Pairing a Minibinder with a Strand of an Actinomyces Acyl-CoA Thioesterase

An exposed β-strand poses a particular chemical problem. Its backbone offers hydrogen bonds, but water competes for them, and almost any partner strand could supply them. Recognition therefore depends on side chains that hold the partner in register and fit the surrounding surface. Here the strand belongs to an acyl-CoA thioesterase from Actinomyces, and the binder has 71 residues. All structures and binding effects described are computed estimates, which only experiment could confirm.

Target sequence: MSNSIAEETRAAKTGDPDPVEVALRWSDVDQYGHINNCAIMRLLEEARLRWLHRSGYFKDIAAVVASHQVTYLRPLYYSEEPALVTVAPILVRRGSFDLRHVIRDAGESEVARATTRLVLIDLETQRPQSLPDGLSSFLGSRI

Starting binder sequence: SDIWDFFNGKELPAITVNQEGDKYTVKLEFKDGSSVTFYLDADKKVYKIKNDADLSEDEVEELFKEALPYI

Predicted complex (target, then binder):
């Protein structure tokens, strides 16, 4: 009984399994009372990095953003509850991949979505490099 | 004013910012399906405007000012 209710509540809260929770800050609030858009970019970056690192396939990997598309749908207001960010791969290439993000507030309203293309960089040469097989397979399995 | 309110009687836009290298586009899409797109160079100066929203030049200029925080 208690397990079933708790599972239903968690699923209803996010609508997606396994979101990344990212804390909001009072210092991110702009003069309009909203979490500013630079902070939205920080939430996206924090979420995708935590999602990648918890996979176990992103250790010692450097990546740069080659392109970024953000659609803002409604303002995000400060809350003591974290923003909920789902991250999912949508395309995997030899040396790059695209991640989709959806940001929801604590009430599960969609406030923004983004697609970010990441290109792997060899830290020593600072040139593009191919995805390691483990990372490529992990990303492909989650499309 | 706050862009999330109405703009000239049109409902709150969806704002899409696309960055690819040093080039940006900012598309404001209204609920009725109309839109205005601003194309910006590496210095964030507008070099092209696509106005599919039946807005006057003055209204487009005001819309750009409201979009500045997203650029």
């Amino acid at each position: 009984m208690s397990n079933s209710i708790a599972e239903e509540t968690r699923a209803a809260k996010t609508g997606d399994p396994d979101p990344v929770e990212v804390a909001l800050r009072w210092s991110d609030v702009d003069q309009y009372g909203h979490i500013n858009n630079c902070a939205i970019m920080r939430l996206l970056e924090e979420a995708r990095l935590r999602w990648l690192h918890r996979s176990g396939y992103f250790k010692d990997i450097a990546a740069v953003v080659a392109s970024h598309q953000v659609t803002y749908l409604r303002p995000l207001y400060y809350s003591e509850e974290p923003a909920l960010v789902t991250v999912a791969p949508i395309l995997v290439r030899r040396g790059s991949f695209d991640l989709r993000h959806v940001i929801r507030d604590a009430g599960e309203s969609e406030v923004a979505r983004a697609t970010t293309r990441l290109v792997l960089i060899d830290l020593e040469t600072q040139r593009p490099q191919s995805l390691p097989d483990g990372l490529s397979s992990f990303l492909g399995s989650r499309i | 004013s706050d862009i999330w309110d109405f703009f000239n009687g049109k409902e709150l836009p969806a704002i899409t910012v696309n960055q690819e290298g040093d080039k940006y586009t900012v598309k404001l899409e209204f609920k009725d399906g109309s839109s205005v797109t601003f194309y910006l160079d590496a210095d964030k100066k507008v070099y092209k405007i696509k106005n599919d929203a039946d807005l006057s030049e003055d209204e487009v200029e005001e819309l750009f000012k409201e979009a500045l925080p997203y650029i």

The site comprises the target's strand from A66 to Y72, the loop residues L73, R74 and P75 that follow it, and a patch around D30, Y32, H34 and N37. In the starting model, binder I15, V17 and Q19 form backbone hydrogen bonds with target Y72, V70 and H68, respectively. Each candidate is made from and compared with the reference, the best design so far. All mutations are in the binder.

1. I15M replaces an isoleucine in the binder's first strand that both pairs with and packs against target Y72. The mutation is predicted to be harmful. Methionine keeps these contacts, and binder V17 now reaches Y72, but binder Y70 loses it. A flexible, unbranched side chain may support the strand less well than β-branched isoleucine.

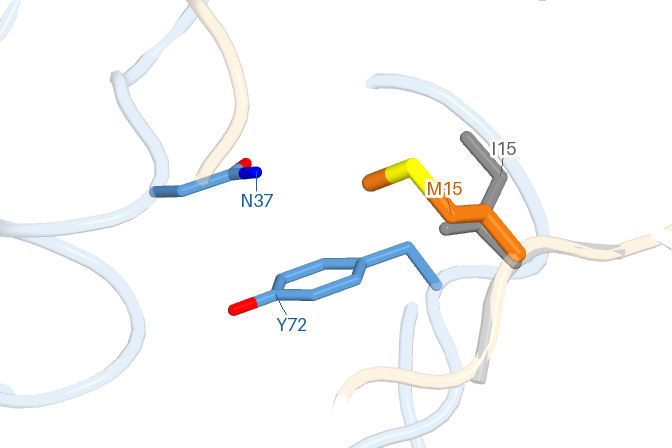
I15M near target N37 and Y72, with the old side chain gray, the new one orange and target residues blue. Only one of the repeated predictions is pictured each time, with dashes for its possible hydrogen bonds; the description keeps to bonds found in a majority of the models.

2. W4D exchanges a tryptophan in the first helix, lying across target Y72, L73, R74 and P75, for aspartate. The predicted effect is harmful. Aspartate finds no lasting contact, and binder D2 loses its hydrogen bond to target H34. A small carboxylate presumably cannot replace the broad surface of an indole.

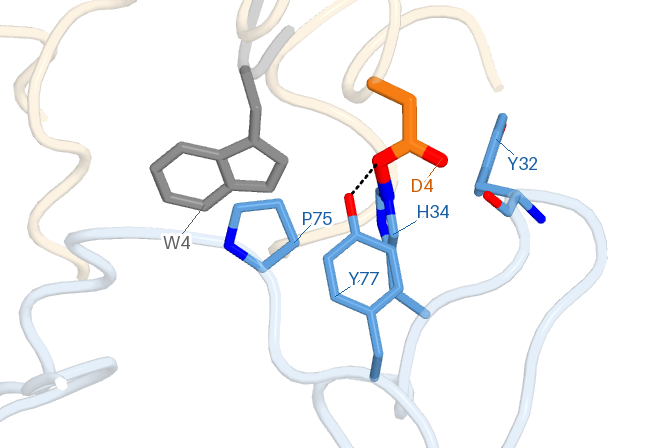
W4D with target Y32, H34, P75 and Y77, the old binder superimposed on the new pose.

3. T16W alters a strand threonine that packs against target Q69 and hydrogen-bonds to T71. This is predicted to be very harmful, and the binder can no longer be placed reliably. Tryptophan may be too bulky beside the paired strands, and it lacks threonine's hydroxyl and β-branch.

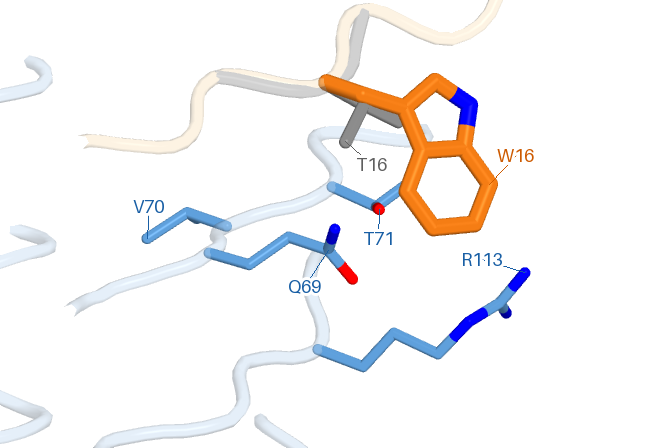
T16W superimposed on the earlier pose, with target Q69, V70, T71 and R113.

4. T16D puts aspartate in place of the same threonine, the neighbour of target Q69 and T71. The prediction is that it is harmful. Aspartate hydrogen-bonds to and packs against T71, and binder V17 gains contact with target Y72, but this position no longer reaches Q69. Threonine's shape and preference for strands probably matter alongside its hydrogen bond.

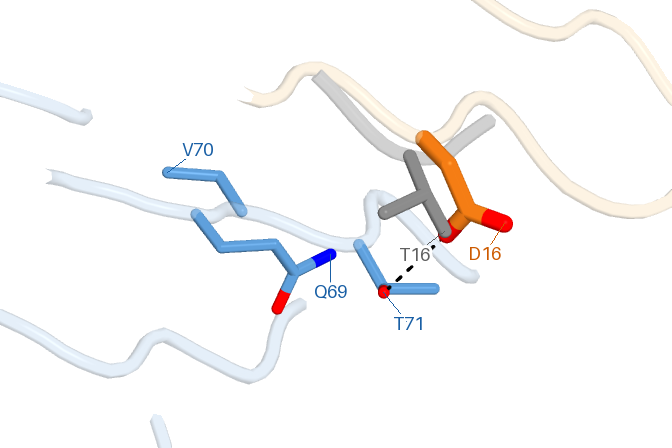
T16D beside target Q69, V70 and T71.

5. I15E introduces a negative charge where isoleucine meets target Y72. It is predicted to be strongly harmful, leaving no dependable binding geometry. Glutamate likely suits both the strand and the adjacent aromatic ring poorly.

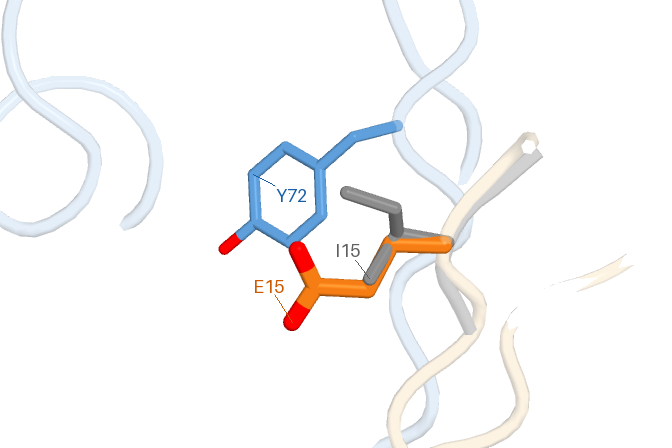
I15E superimposed on the earlier pose, with target Y72.

6. I15R places a positive charge at that same contact with target Y72. This too is predicted to be very harmful, and the binder's placement is again uncertain. Since both charges fare badly, the likely cause is the loss of a compact, nonpolar side chain.

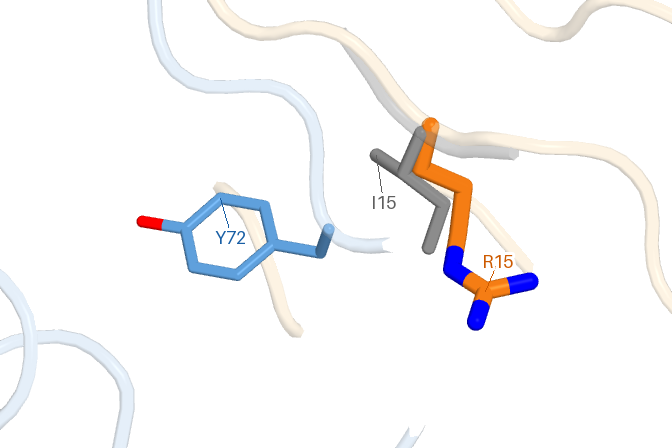
I15R beside target Y72.

7. Y70L changes a tyrosine in the binder's second helix that rests against target Y72. The mutation is predicted to be helpful, and this candidate becomes the reference. Leucine packs against both N37 and Y72 of the target. Binder L12 now meets target R74, while binder D2 comes near the like-charged target D30. The smaller side chain may let the helix settle closer to N37.

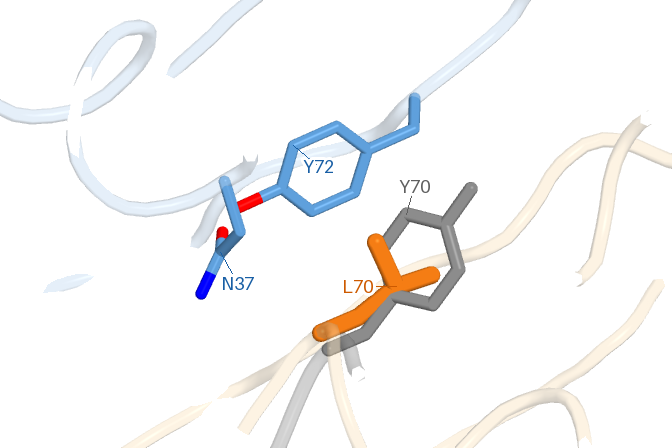
Y70L with target N37 and Y72.

8. N18I replaces a first-strand asparagine that lies against target Q69. Predicted to be helpful, it joins Y70L in a new reference. Isoleucine touches the same glutamine, so the gain does not come from a new partner. It probably favors the extended backbone more than asparagine does, and may better cover the methylene groups of Q69.

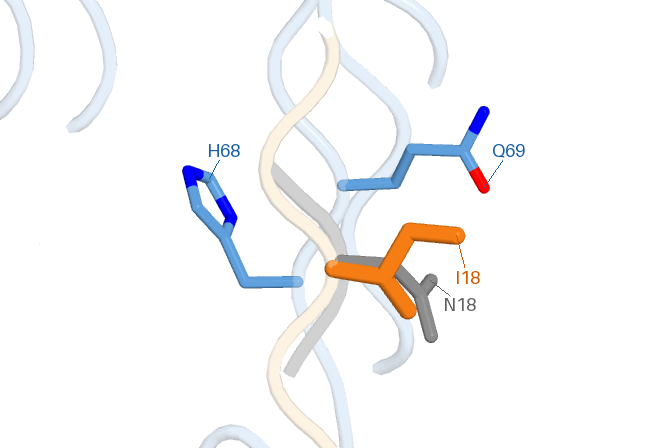
N18I beside target H68 and Q69.

9. K27I mutates a lysine in the binder's second strand that has no persistent contact with the target. The change is predicted to be very harmful. Isoleucine also stays clear of the target, yet binder L12 leaves target R74 and binder D2 moves away from target D30. The contacts do not explain so large an effect, which may arise indirectly through the binder's fold or charge.

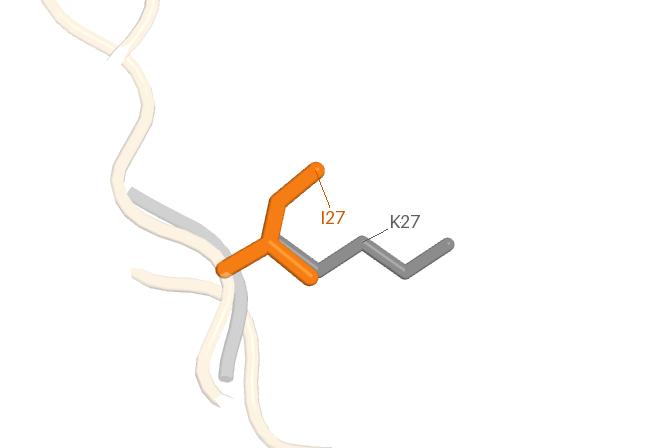
K27I, with no target residue near enough to be drawn.

10. I15M is now made in the Y70L/N18I reference, where I15 pairs with the backbone of target Y72 without packing against it. Here it is predicted to be strongly harmful. Methionine adds that packing, but target N37 loses a hydrogen bond from the backbone of binder P69 and its packing with binder L70. The longer side chain may disturb the seating of the second helix.

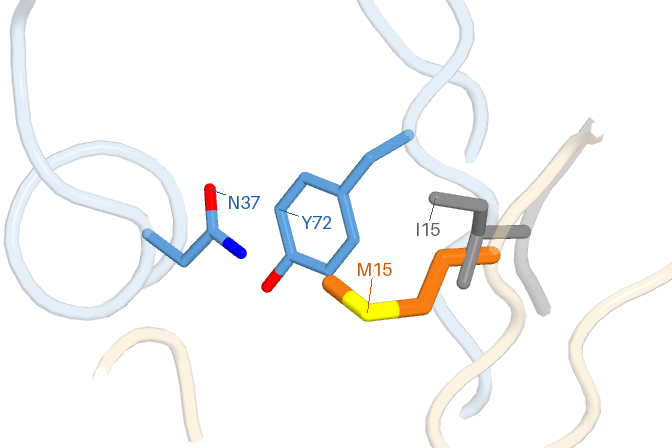
I15M in the Y70L/N18I background, with target N37 and Y72.

11. W4Y substitutes one aromatic residue for another, at a position that now spans target H34 as well as Y72 to P75. The computed effect is very harmful. Tyrosine keeps R74 and P75 and reaches target N37, but gives up H34, Y72 and L73; binder L12 also leaves R74. A single ring appears too small to bridge this surface.

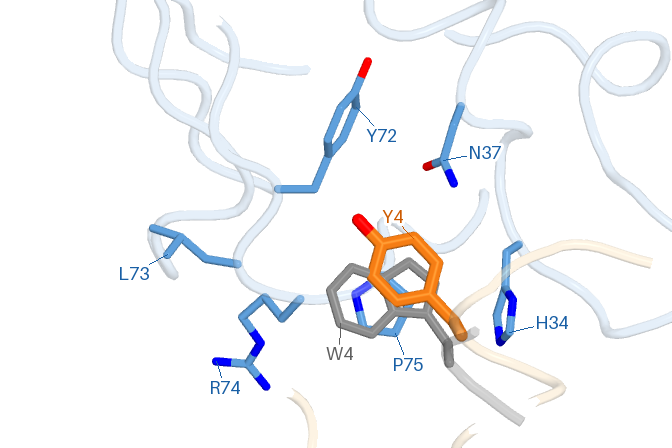
W4Y among target H34, N37, Y72, L73, R74 and P75.

12. L70Y restores the original tyrosine where leucine packs against target N37 and hydrogen-bonds to it through the backbone. Reversion is predicted to be very harmful. The hydrogen bond survives, but packing shifts to target Y72, and binder L12 and D2 draw away from target R74 and D30. Together with candidate 7, this suggests that leucine fits better beside N37.

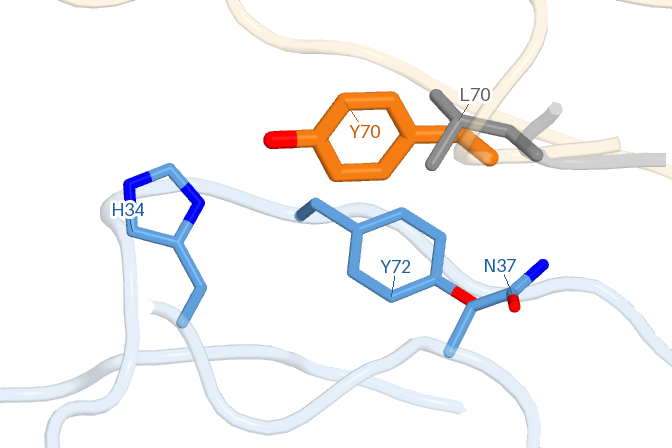
L70Y with target H34, N37 and Y72.

13. D2S removes the charge from a loop aspartate that hydrogen-bonds to target H34 while sitting close to target D30. It is predicted to be strongly harmful. Serine only grazes these residues, and binder L12 and P69 lose their contacts with target R74 and N37. The bond to histidine seems worth more than any relief of charge repulsion.

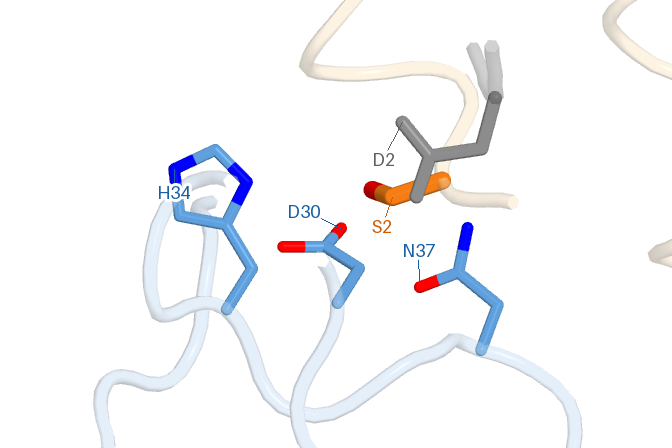
D2S with target D30, H34 and N37, the old binder superimposed on the new pose.

14. I15R is revisited in the current reference, at the backbone pairing with target Y72. Again the prediction is very harmful. The pairing holds and binder E20 gains contact with target S67, but binder S1, L12 and P69 lose target Y32, R74 and N37, respectively. Long, charged arginine may shift the binder enough to loosen these outlying contacts.

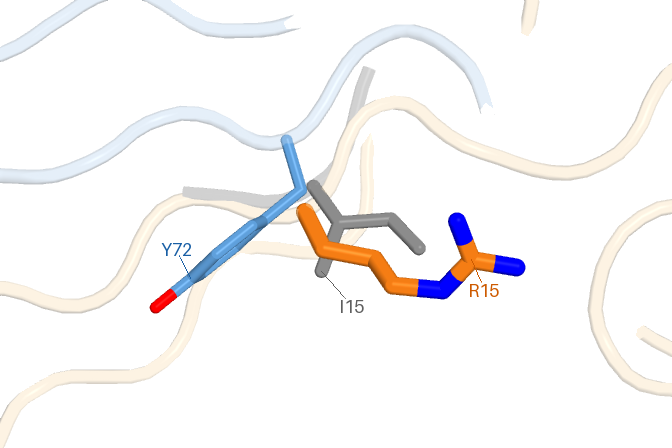
I15R in the Y70L/N18I background, beside target Y72.

15. D2Y puts an aromatic ring in place of the aspartate near target D30 and H34. A strongly harmful effect is predicted. Tyrosine packs against target Y32 and H34, but the hydrogen bond to H34 disappears, as does that from the backbone of binder S1 to Y32. As with serine, losing the carboxylate's polar contact is the likely cost.

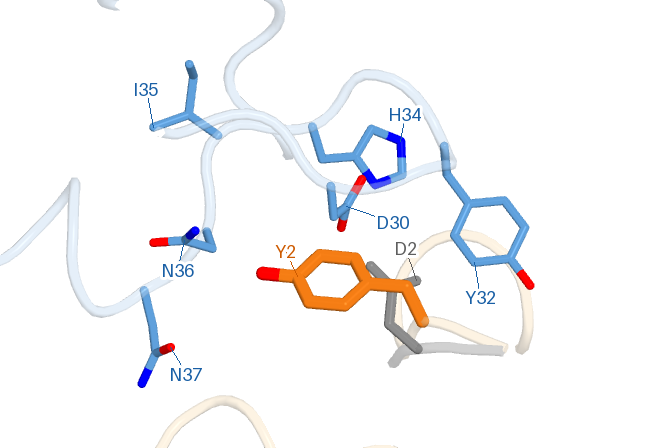
D2Y with target D30, Y32, H34, I35, N36 and N37.

16. W4V exchanges the tryptophan covering target H34 and Y72 to P75 for a small hydrophobic residue. It is predicted to be very harmful, and no trustworthy arrangement of the complex emerges. Nonpolar character alone seems insufficient without the reach of the indole.

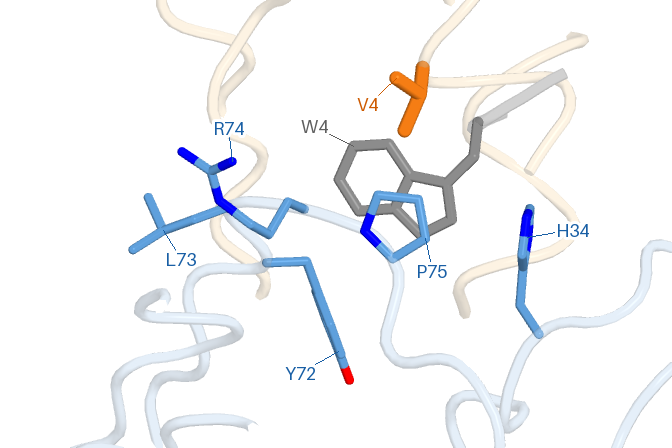
W4V with target H34, Y72, L73, R74 and P75.

17. L70I replaces the leucine against target N37 with its isomer. The swap is predicted to be strongly harmful. Isoleucine packs against target N37 and Y72, and binder E20 meets target S67. However, the backbone hydrogen bonds from binder positions 69 and 70 to N37 are lost, along with the contacts of binder S1 and L12. Leucine's exact shape apparently matters, perhaps because β-branching suits a helix poorly.

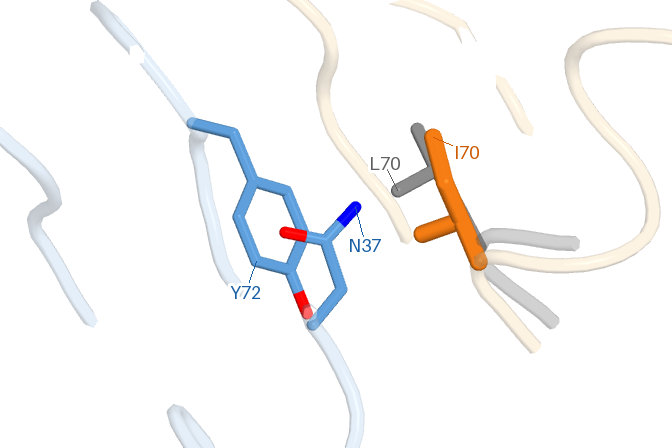
L70I beside target N37 and Y72.

18. I15L makes the opposite exchange in the strand residue paired with target Y72. This is also predicted to be very harmful. Leucine keeps the pairing and packs against Y72, and binder E20 reaches target S67. Meanwhile binder W4, P69 and D2 withdraw from target H34, N37 and D30, respectively. Every replacement tried for I15 lacks a β-branch, which suggests that this feature helps position the strand.

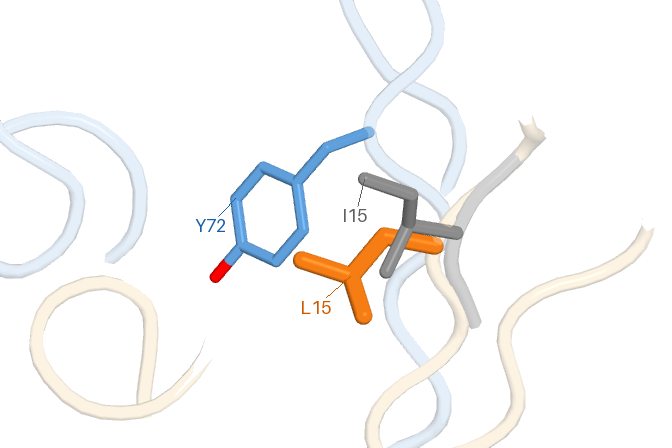
I15L beside target Y72.

The best design overall is candidate 8, carrying N18I/Y70L. It is predicted to be far better than the starting binder, and its interface is modelled with confidence.

Final binder sequence: SDIWDFFNGKELPAITVIQEGDKYTVKLEFKDGSSVTFYLDADKKVYKIKNDADLSEDEVEELFKEALPLI

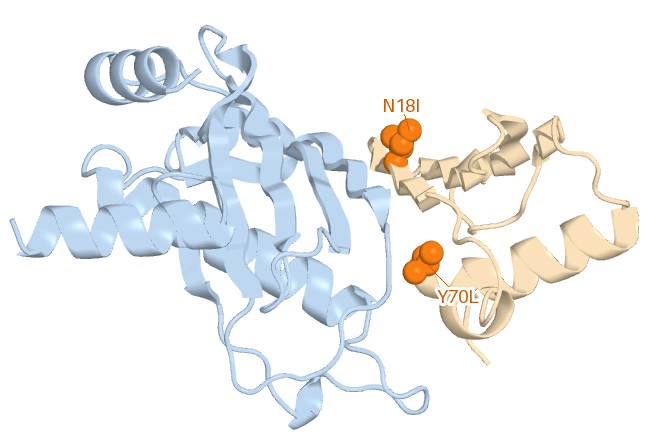
The final complex, with the target pale blue, the binder pale orange and the side chains changed by N18I/Y70L as orange spheres.

For this target, the predictions favor a binder strand whose residues 15, 17 and 19 pair with the backbones of target Y72, V70 and H68. Along that strand they favor β-branched side chains: isoleucine at 15, threonine at 16 to meet target Q69 and T71, and isoleucine at 18 against Q69. Beside the strand, they favor tryptophan at binder position 4 to span target H34 and Y72 to P75, and leucine at 70 to seat the second helix against target N37. At position 2 they favor aspartate, which hydrogen-bonds to H34 despite the nearby target D30.

The predictions argue against charged or non-β-branched residues at binder position 15, tryptophan or aspartate at 16, smaller side chains at 4, tyrosine or isoleucine at 70, and serine or tyrosine at 2. They also disfavor isoleucine in place of binder K27, although it lies outside the interface. Extra packing against target Y72 is no sign of improvement in itself, since the favored design is one that holds the strand and both flanking surfaces at once.